# Nanobody design against a cyclic-phosphate processing receiver domain

The target was a cyclic-phosphate processing receiver domain-containing protein from Pseudomonadota.

Target sequence: MWLLIDDVRDLNADAIARTPEAGQRLLASGPWACLCLDHDLGTDQTGLDVLHWAIGHDCLPQRVQLVTTNLTARSKMAAALHAAGYNSADGLNFKHTDGVNS

Starting nanobody (VHH), numbered sequentially along the chain: EVQLVESGGGLVQPGGSLTLSCAASGFTVSNRASAWYRQAPGKKRELVAGINWRGRTNYMDSVKGRFTISRDNAKNSVYLQMNSLRAEDTAVYYCAAASEDYWYGFYWGQGTLVTVSS

In silico complex, binder last:
């Protein structure tokens, strides 16, 4: 079961949220195996805002894939994921290591 | 081999209780998302209860206060305690769990039937 939060992409996800608010609602209604997250959602709130919200509400999936092509936004989102204990070998696919990485 | 096996389904009267069990083999459920789904005939499969990789639980509105999901890491198992059962709880119940090898999805059990009838 994977969730896509993206205002335009049509991927074969199990659920798609087109707005930050829909994304937050679906994240809270989890669990999900993976979140695929874009940055530009066509609203004032961004994918980075959704990411911070999910961390603060303890509903961020163990696996997160960044799907944004905005390199600056991706770097900020990656930094937020690293600060939350996620790791990645490619800067796109992040997984939390169950607290092993301290 | 990765496997999830549900048990504990059966026929029960309204107001009764059942405990569903889901035993995992070939992978561990500790620190991983697990959930119970159900599907009644002619309806879409729906999430009943979930526990995320950090242990946060979530329930559909109609079962809050009646059902409790739990994970027992020592037994590599996930449970659903169902109390105050109603006719609308009649469905096939499926266990689902995330694993390391299946990045985007869950592994699924075969299901166990719960029938709530007078």

All structures and binding outcomes described here were predicted by computer, and none was measured.

## CDR3 and CDR1 at the target's strands and Pro31 loop

Round 1 introduced Tyr104Glu into the binder's CDR3, and the variant ranked far lower than the starting design, which served as the first baseline. Tyr104 had paired its backbone with target Met1 and Trp2, rested against Trp2 and Cys34, and hydrogen-bonded to Gln65. Glutamate held no stable contact, and neighbouring binder Trp103 shifted from target Cys34 to Trp2. A carboxylate is costly to remove from water and probably suited this largely nonpolar patch poorly.

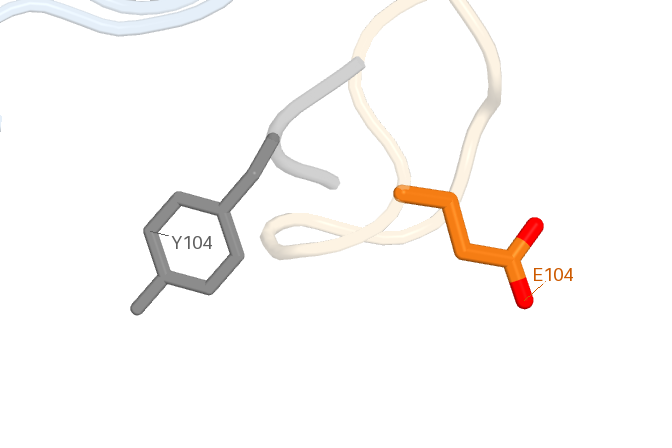
Tyr104Glu, with the old binder overlaid on the new pose; close-ups show the old side chain in gray, the new in orange and target residues in blue, though none is near enough here. Here and below, any dashes link polar atoms that lie close in one sampled model; the description keeps to bonds found in a majority of the models.

Round 2 paired Trp103Tyr with Tyr104Lys and ranked lower than the baseline. Trp103 had lain against target Cys34, Arg63, Asn93 and Lys95, whereas the smaller tyrosine only grazed target Trp2. Lys104 found no lasting partner, and binder Phe106 and Trp108 lost contact with target Trp32 and Met1, respectively. Replacing both rings appeared to loosen the surrounding packing, although their separate effects could not be told apart.

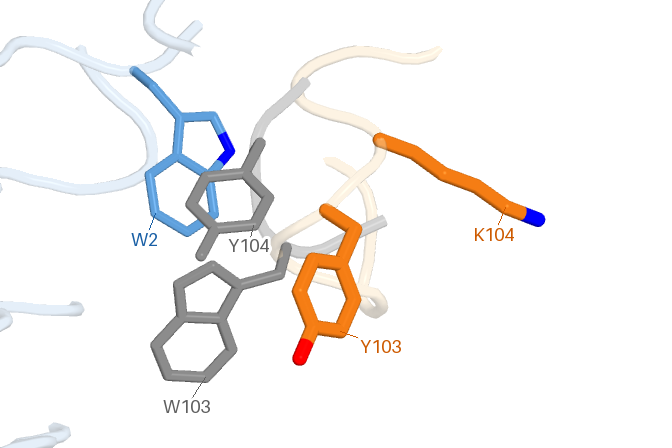
Trp103Tyr and Tyr104Lys near target Trp2, with the old binder overlaid on the new pose.

In round 3, the CDR3 substitutions Ser99Pro and Phe106Tyr together ranked far lower. Ser99 had only brushed target Arg63, while Phe106 had nestled among target Met1, Pro31, Trp32 and Ala33. The variant could not be placed reliably on the target. Proline may have distorted the loop, or the added hydroxyl may have been unwelcome among nonpolar neighbours.

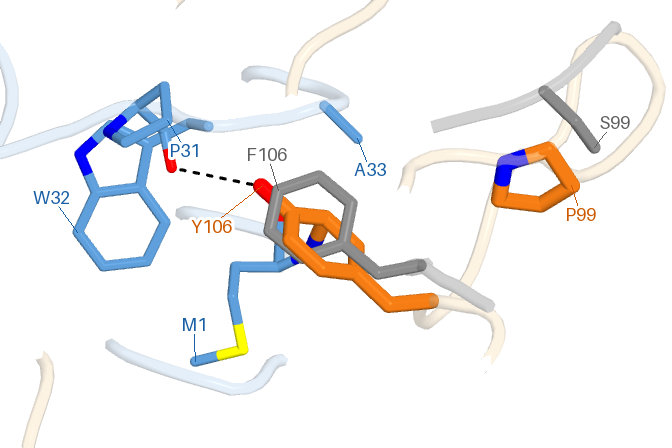
Ser99Pro and Phe106Tyr, with target Met1, Pro31, Trp32 and Ala33.

Round 4 combined Ser34Thr in CDR1 with Ser99Ala in CDR3. The pair ranked higher and became the baseline. Thr34, like the serine before it, made only glancing contact with target Pro31. Ala99 gained a backbone hydrogen bond to target Arg63, while binder Glu100 lost its own bond to that residue and its salt bridge with target Lys95. Binder Trp103 exchanged contact with target Lys95 for Phe94. CDR3 may have settled into a better fit, but neither substitution could be credited alone.

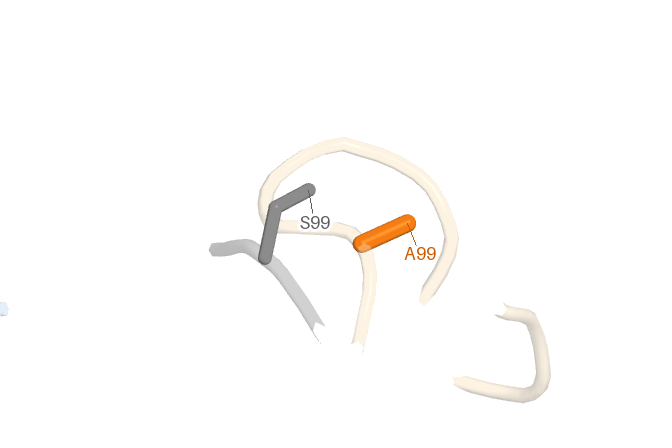
Ser99Ala, with no target residue near enough to be drawn.

Trp103Tyr on its own, in round 5, ranked lower than the new baseline. The tryptophan had spanned target Cys34, Arg63, Asn93 and Phe94 and made a backbone hydrogen bond to Arg63. Tyrosine scarcely reached Arg63, and the bond from binder Ala99 passed back to Glu100. An aromatic ring alone seemed insufficient here, with the broader indole better able to cover the surface.

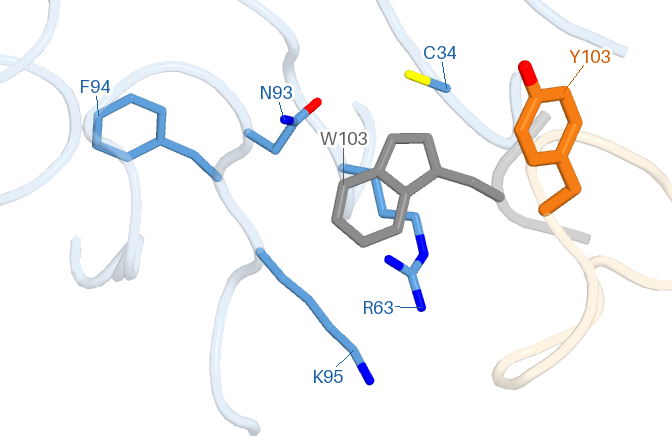
Trp103Tyr among target Cys34, Arg63, Asn93, Phe94 and Lys95.

Round 6 made the CDR3 substitution Tyr102Asp, which ranked higher and was carried forward with Ser34Thr and Ser99Ala. Both tyrosine and aspartate made a backbone hydrogen bond to target Arg63, so the contacts did not explain the gain. A negative charge may have been useful where binder Arg32 lay close to the similarly positive Arg63, though no new salt bridge appeared.

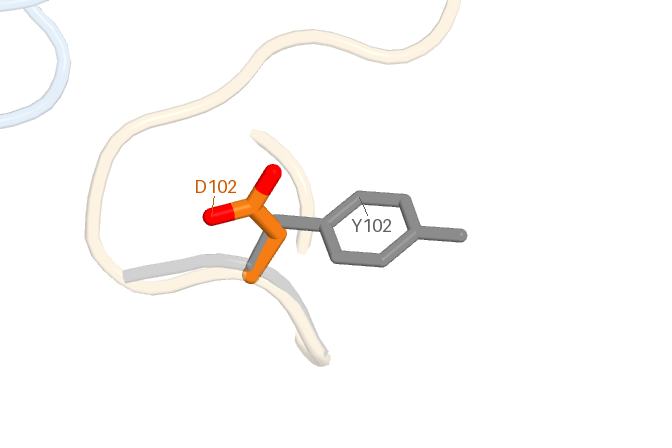
Tyr102Asp, with no target residue within drawing distance.

With Tyr104Val, round 7 ranked far lower than this baseline. Tyrosine's hydrogen bonds to target Met1 and Gln65 and its packing against Trp2 and Cys34 gave way to a faint touch on Trp2. The short, branched valine probably could not reach across the patch, despite being hydrophobic. A new salt bridge between binder Asp102 and target Arg63 did not make up the difference.

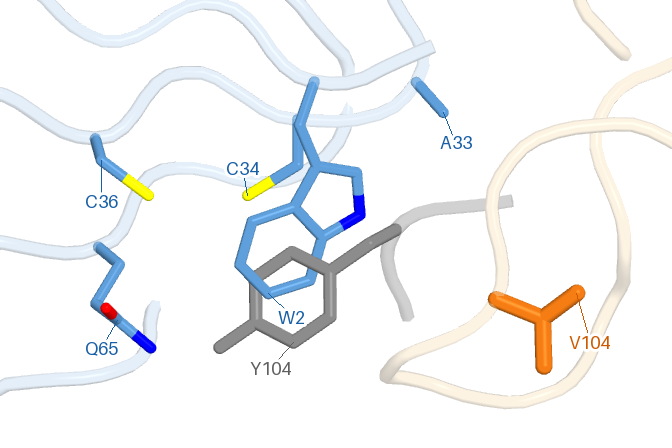
Tyr104Val beside target Trp2, Ala33, Cys34, Cys36 and Gln65.

Round 8 repeated Tyr104Glu on the updated baseline, and it again ranked far lower. Glutamate only skimmed target Trp2, keeping none of the tyrosine's hydrogen bonds. Binder Asp102 formed a salt bridge with target Arg63, but both it and Trp103 lost their backbone bonds to that residue. This suggested that Tyr104 also helped position its neighbours.

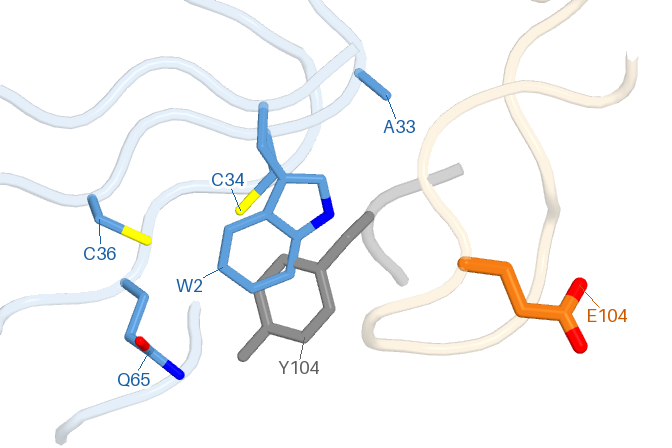
Tyr104Glu beside target Trp2, Ala33, Cys34, Cys36 and Gln65.

## CDR2 near target Asp58, and CDR3 near target Arg63

Round 9 changed CDR2 through Asn52Ile and Arg56Asn, and the result ranked far lower. Asn52 had hydrogen-bonded to the backbone of target Asp58. Arg56 had bonded to the backbone of target Ala28 while lying along Asp58 and Cys59. No dependable binding arrangement emerged for the variant. Isoleucine's side chain cannot form hydrogen bonds and asparagine lacks arginine's reach and charge, so either change could have been responsible.

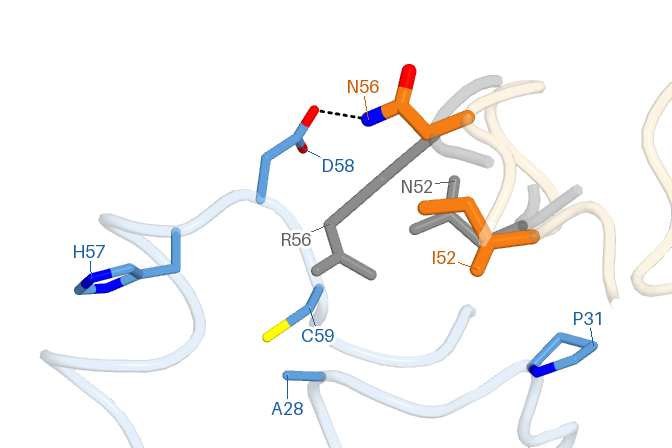
Asn52Ile and Arg56Asn, with target Ala28, Pro31, His57, Asp58 and Cys59.

Ala99Pro and Tyr104Glu came together in CDR3 in round 10, giving a design that ranked far lower. Proline lost the alanine's backbone bond to target Arg63, and Glu104 again retained only marginal contact with target Trp2. New backbone bonds from binder Glu100 and Trp103 did not compensate. Because Tyr104Glu alone had already caused a large drop, the proline's share remained unclear.

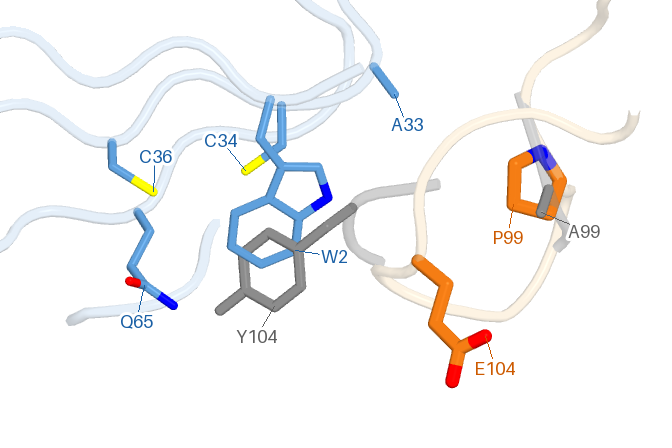
Ala99Pro and Tyr104Glu, with target Trp2, Ala33, Cys34, Cys36 and Gln65.

Round 11, Glu100Asp with the reversion Asp102Tyr, ranked lower. Glu100 had hardly engaged target Arg63, whereas Asp100 made a backbone bond to it and a salt bridge with target Lys95. Position 102 kept its backbone bond, and binder Arg32 no longer lay close to Arg63. These apparently favorable contacts did not account for the drop. Losing Asp102 was a plausible cause given round 6, but Glu100Asp was never tested alone.

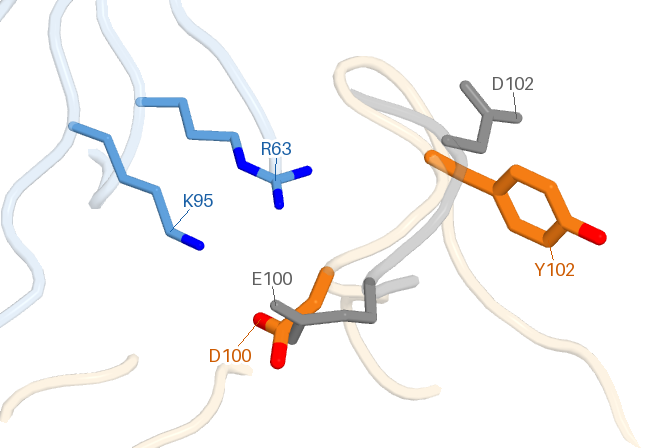
Glu100Asp and Asp102Tyr near target Arg63 and Lys95.

In round 12, Arg54Phe in CDR2 accompanied Tyr104Phe in CDR3, and the design ranked far lower. Arg54 had rested against target Asp58 and formed a salt bridge with it, which phenylalanine cannot do. At position 104 the ring remained, but the hydroxyl, the likely partner of target Gln65, was gone. The predicted complex was too uncertain to interpret, and the pairing left open whether that hydroxyl mattered by itself.

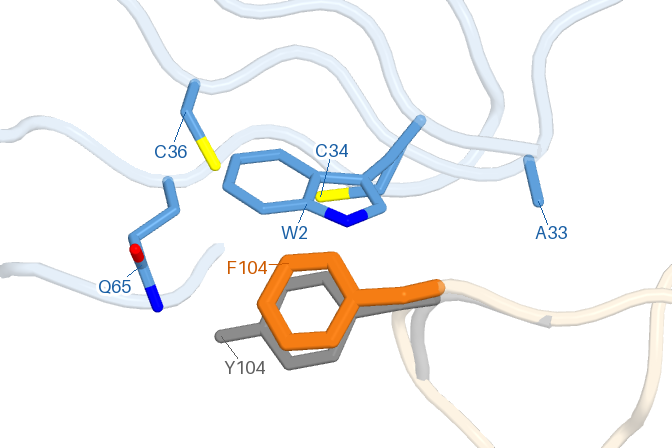
Tyr104Phe beside target Trp2, Ala33, Cys34, Cys36 and Gln65.

## The surface from target Pro31 to Cys34

Round 13 tested Ala33Val in CDR1, which ranked far lower than the baseline. Valine still sat against target Pro31, as alanine had, but binder Ala35 lost its contact with that proline. Binder Arg56 also lost its bond to target Ala28 and its packing against Cys59. The extra bulk probably wedged apart two closely fitting surfaces.

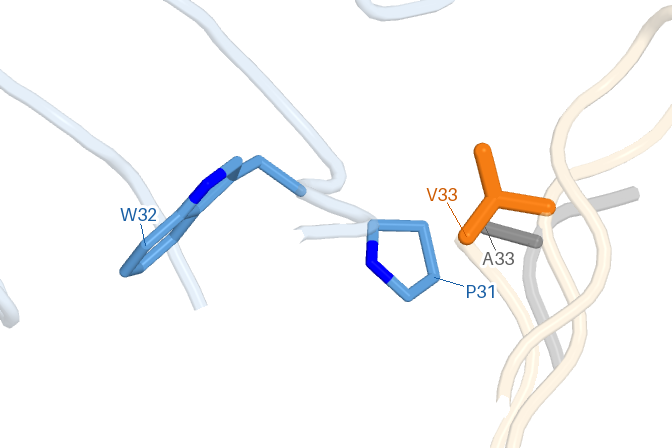
Ala33Val next to target Pro31 and Trp32.

The CDR3 substitution Phe106Leu followed in round 14 and also ranked far lower. The baseline's phenylalanine had fitted against target Met1, Trp32 and Ala33, while the leucine variant yielded no trustworthy placement. Leucine is nonpolar but smaller and not flat. Together with the less clear-cut tyrosine result in round 3, this suggested a site suited to a plain phenyl ring.

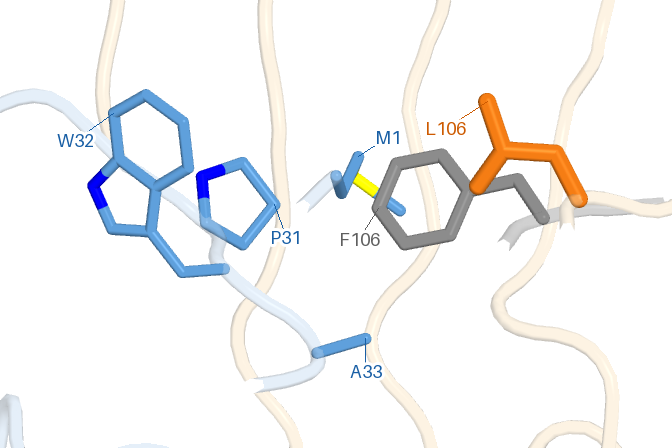
Phe106Leu among target Met1, Pro31, Trp32 and Ala33.

Round 15 revisited Trp103Tyr with Tyr104Lys, and the pair ranked lower. This time Lys104 reproduced the tyrosine's contacts with target Met1, Trp2, Cys34 and Gln65. Tyr103 stayed against target Cys34, Arg63 and Asn93 but lost Phe94 and the backbone bond to Arg63. Lysine's long aliphatic stem and polar tip may have imitated tyrosine better than valine or glutamate did, though it had not held those contacts in round 2. Trp103Tyr, unfavorable alone in round 5, could have explained some or all of the decline.

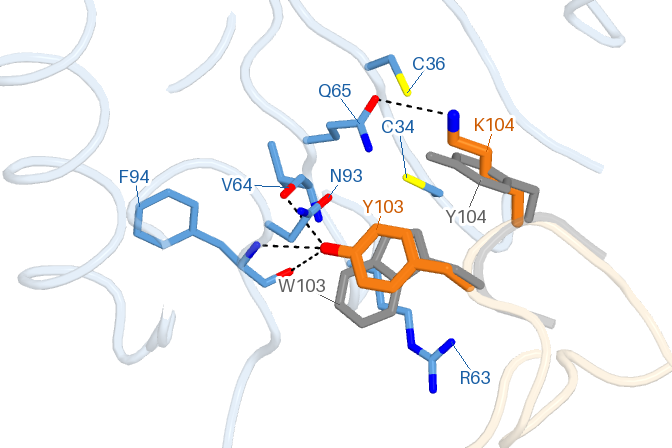
Trp103Tyr and Tyr104Lys, with target Cys34, Cys36, Arg63, Val64, Gln65, Asn93 and Phe94.

## CDR2 at the ends of the target's helices

Arg54Pro, the CDR2 substitution of round 16, ranked far lower. It removed the side chain that had packed and paired its charge with target Asp58, and the prediction no longer settled on a reliable complex. As in round 12, loss of the positive charge was a possible cause. Proline's rigid backbone could also have reshaped the loop.

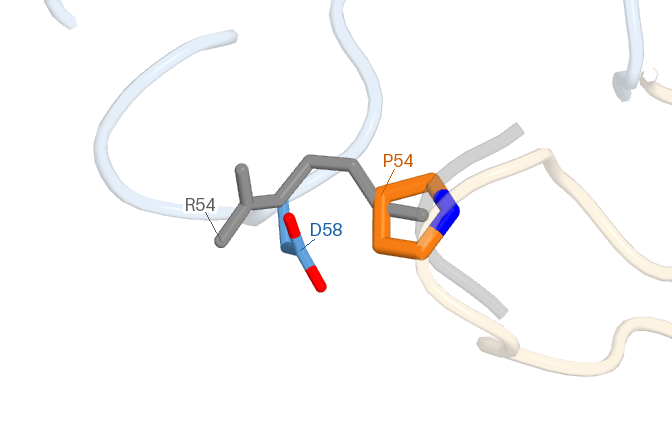
Arg54Pro near target Asp58, with the variant overlaid on the earlier design's pose.

Asn52Tyr, the CDR2 substitution of round 17, ranked higher and became the baseline. In place of asparagine's bond to the backbone of target Asp58, tyrosine hydrogen-bonded to the backbones of Leu27, Ala28 and Gly30 and lay against Ala28, Gly30, Pro31 and Cys59. Binder Arg54 gained a hydrogen bond to target His96, while binder Arg56 gave up its bond to Ala28 and its contact with Asp58. Helix ends often expose unpaired backbone groups, and tyrosine probably suited this one by offering a hydroxyl to them while its ring filled the adjacent space.

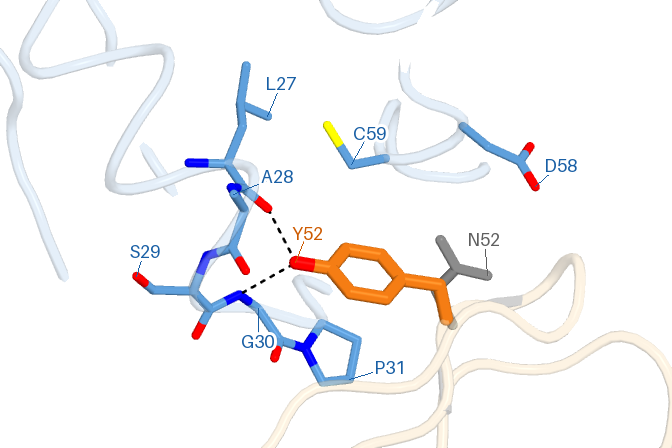
Asn52Tyr among target Leu27, Ala28, Ser29, Gly30, Pro31, Asp58 and Cys59.

## The whole interface

The best design came from round 17 and carried Ser34Thr, Asn52Tyr, Ser99Ala and Tyr102Asp. It ranked far higher than the start, and its interface was predicted with confidence.

Final sequence: EVQLVESGGGLVQPGGSLTLSCAASGFTVSNRATAWYRQAPGKKRELVAGIYWRGRTNYMDSVKGRFTISRDNAKNSVYLQMNSLRAEDTAVYYCAAAAEDDWYGFYWGQGTLVTVSS

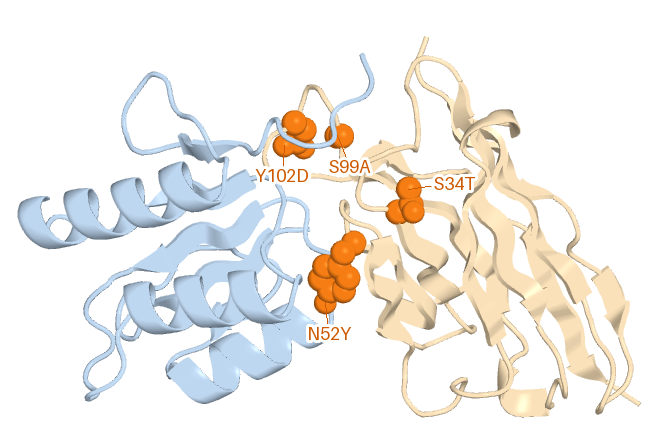
The final complex, with the target in pale blue, the binder in pale orange and side chains that differ from the start as orange spheres.

The predictions favored a binder anchored by aromatic residues in CDR3: Trp103 across target Cys34, Arg63, Asn93 and Phe94, Tyr104 at Trp2, Cys34 and Gln65, and Phe106 against Met1, Trp32 and Ala33. In CDR2 they favored a ring with a hydrogen-bonding tip at position 52, and retention of Arg54 beside target Asp58. Binder Trp53, Arg56 and Asn58 also bonded to the target's backbone, but none was varied on its own. Alanine was preferred to valine at binder position 33, facing target Pro31, and aspartate to tyrosine at 102, while Thr34 and Ala99 were supported only as a pair.

The predictions disfavored smaller side chains at binder positions 103 and 106, glutamate or valine at 104, added bulk at 33, and proline at 54. Proline at 99 was suspect but appeared only in combination. New salt bridges to target Arg63 did not offset the loss of close aromatic packing.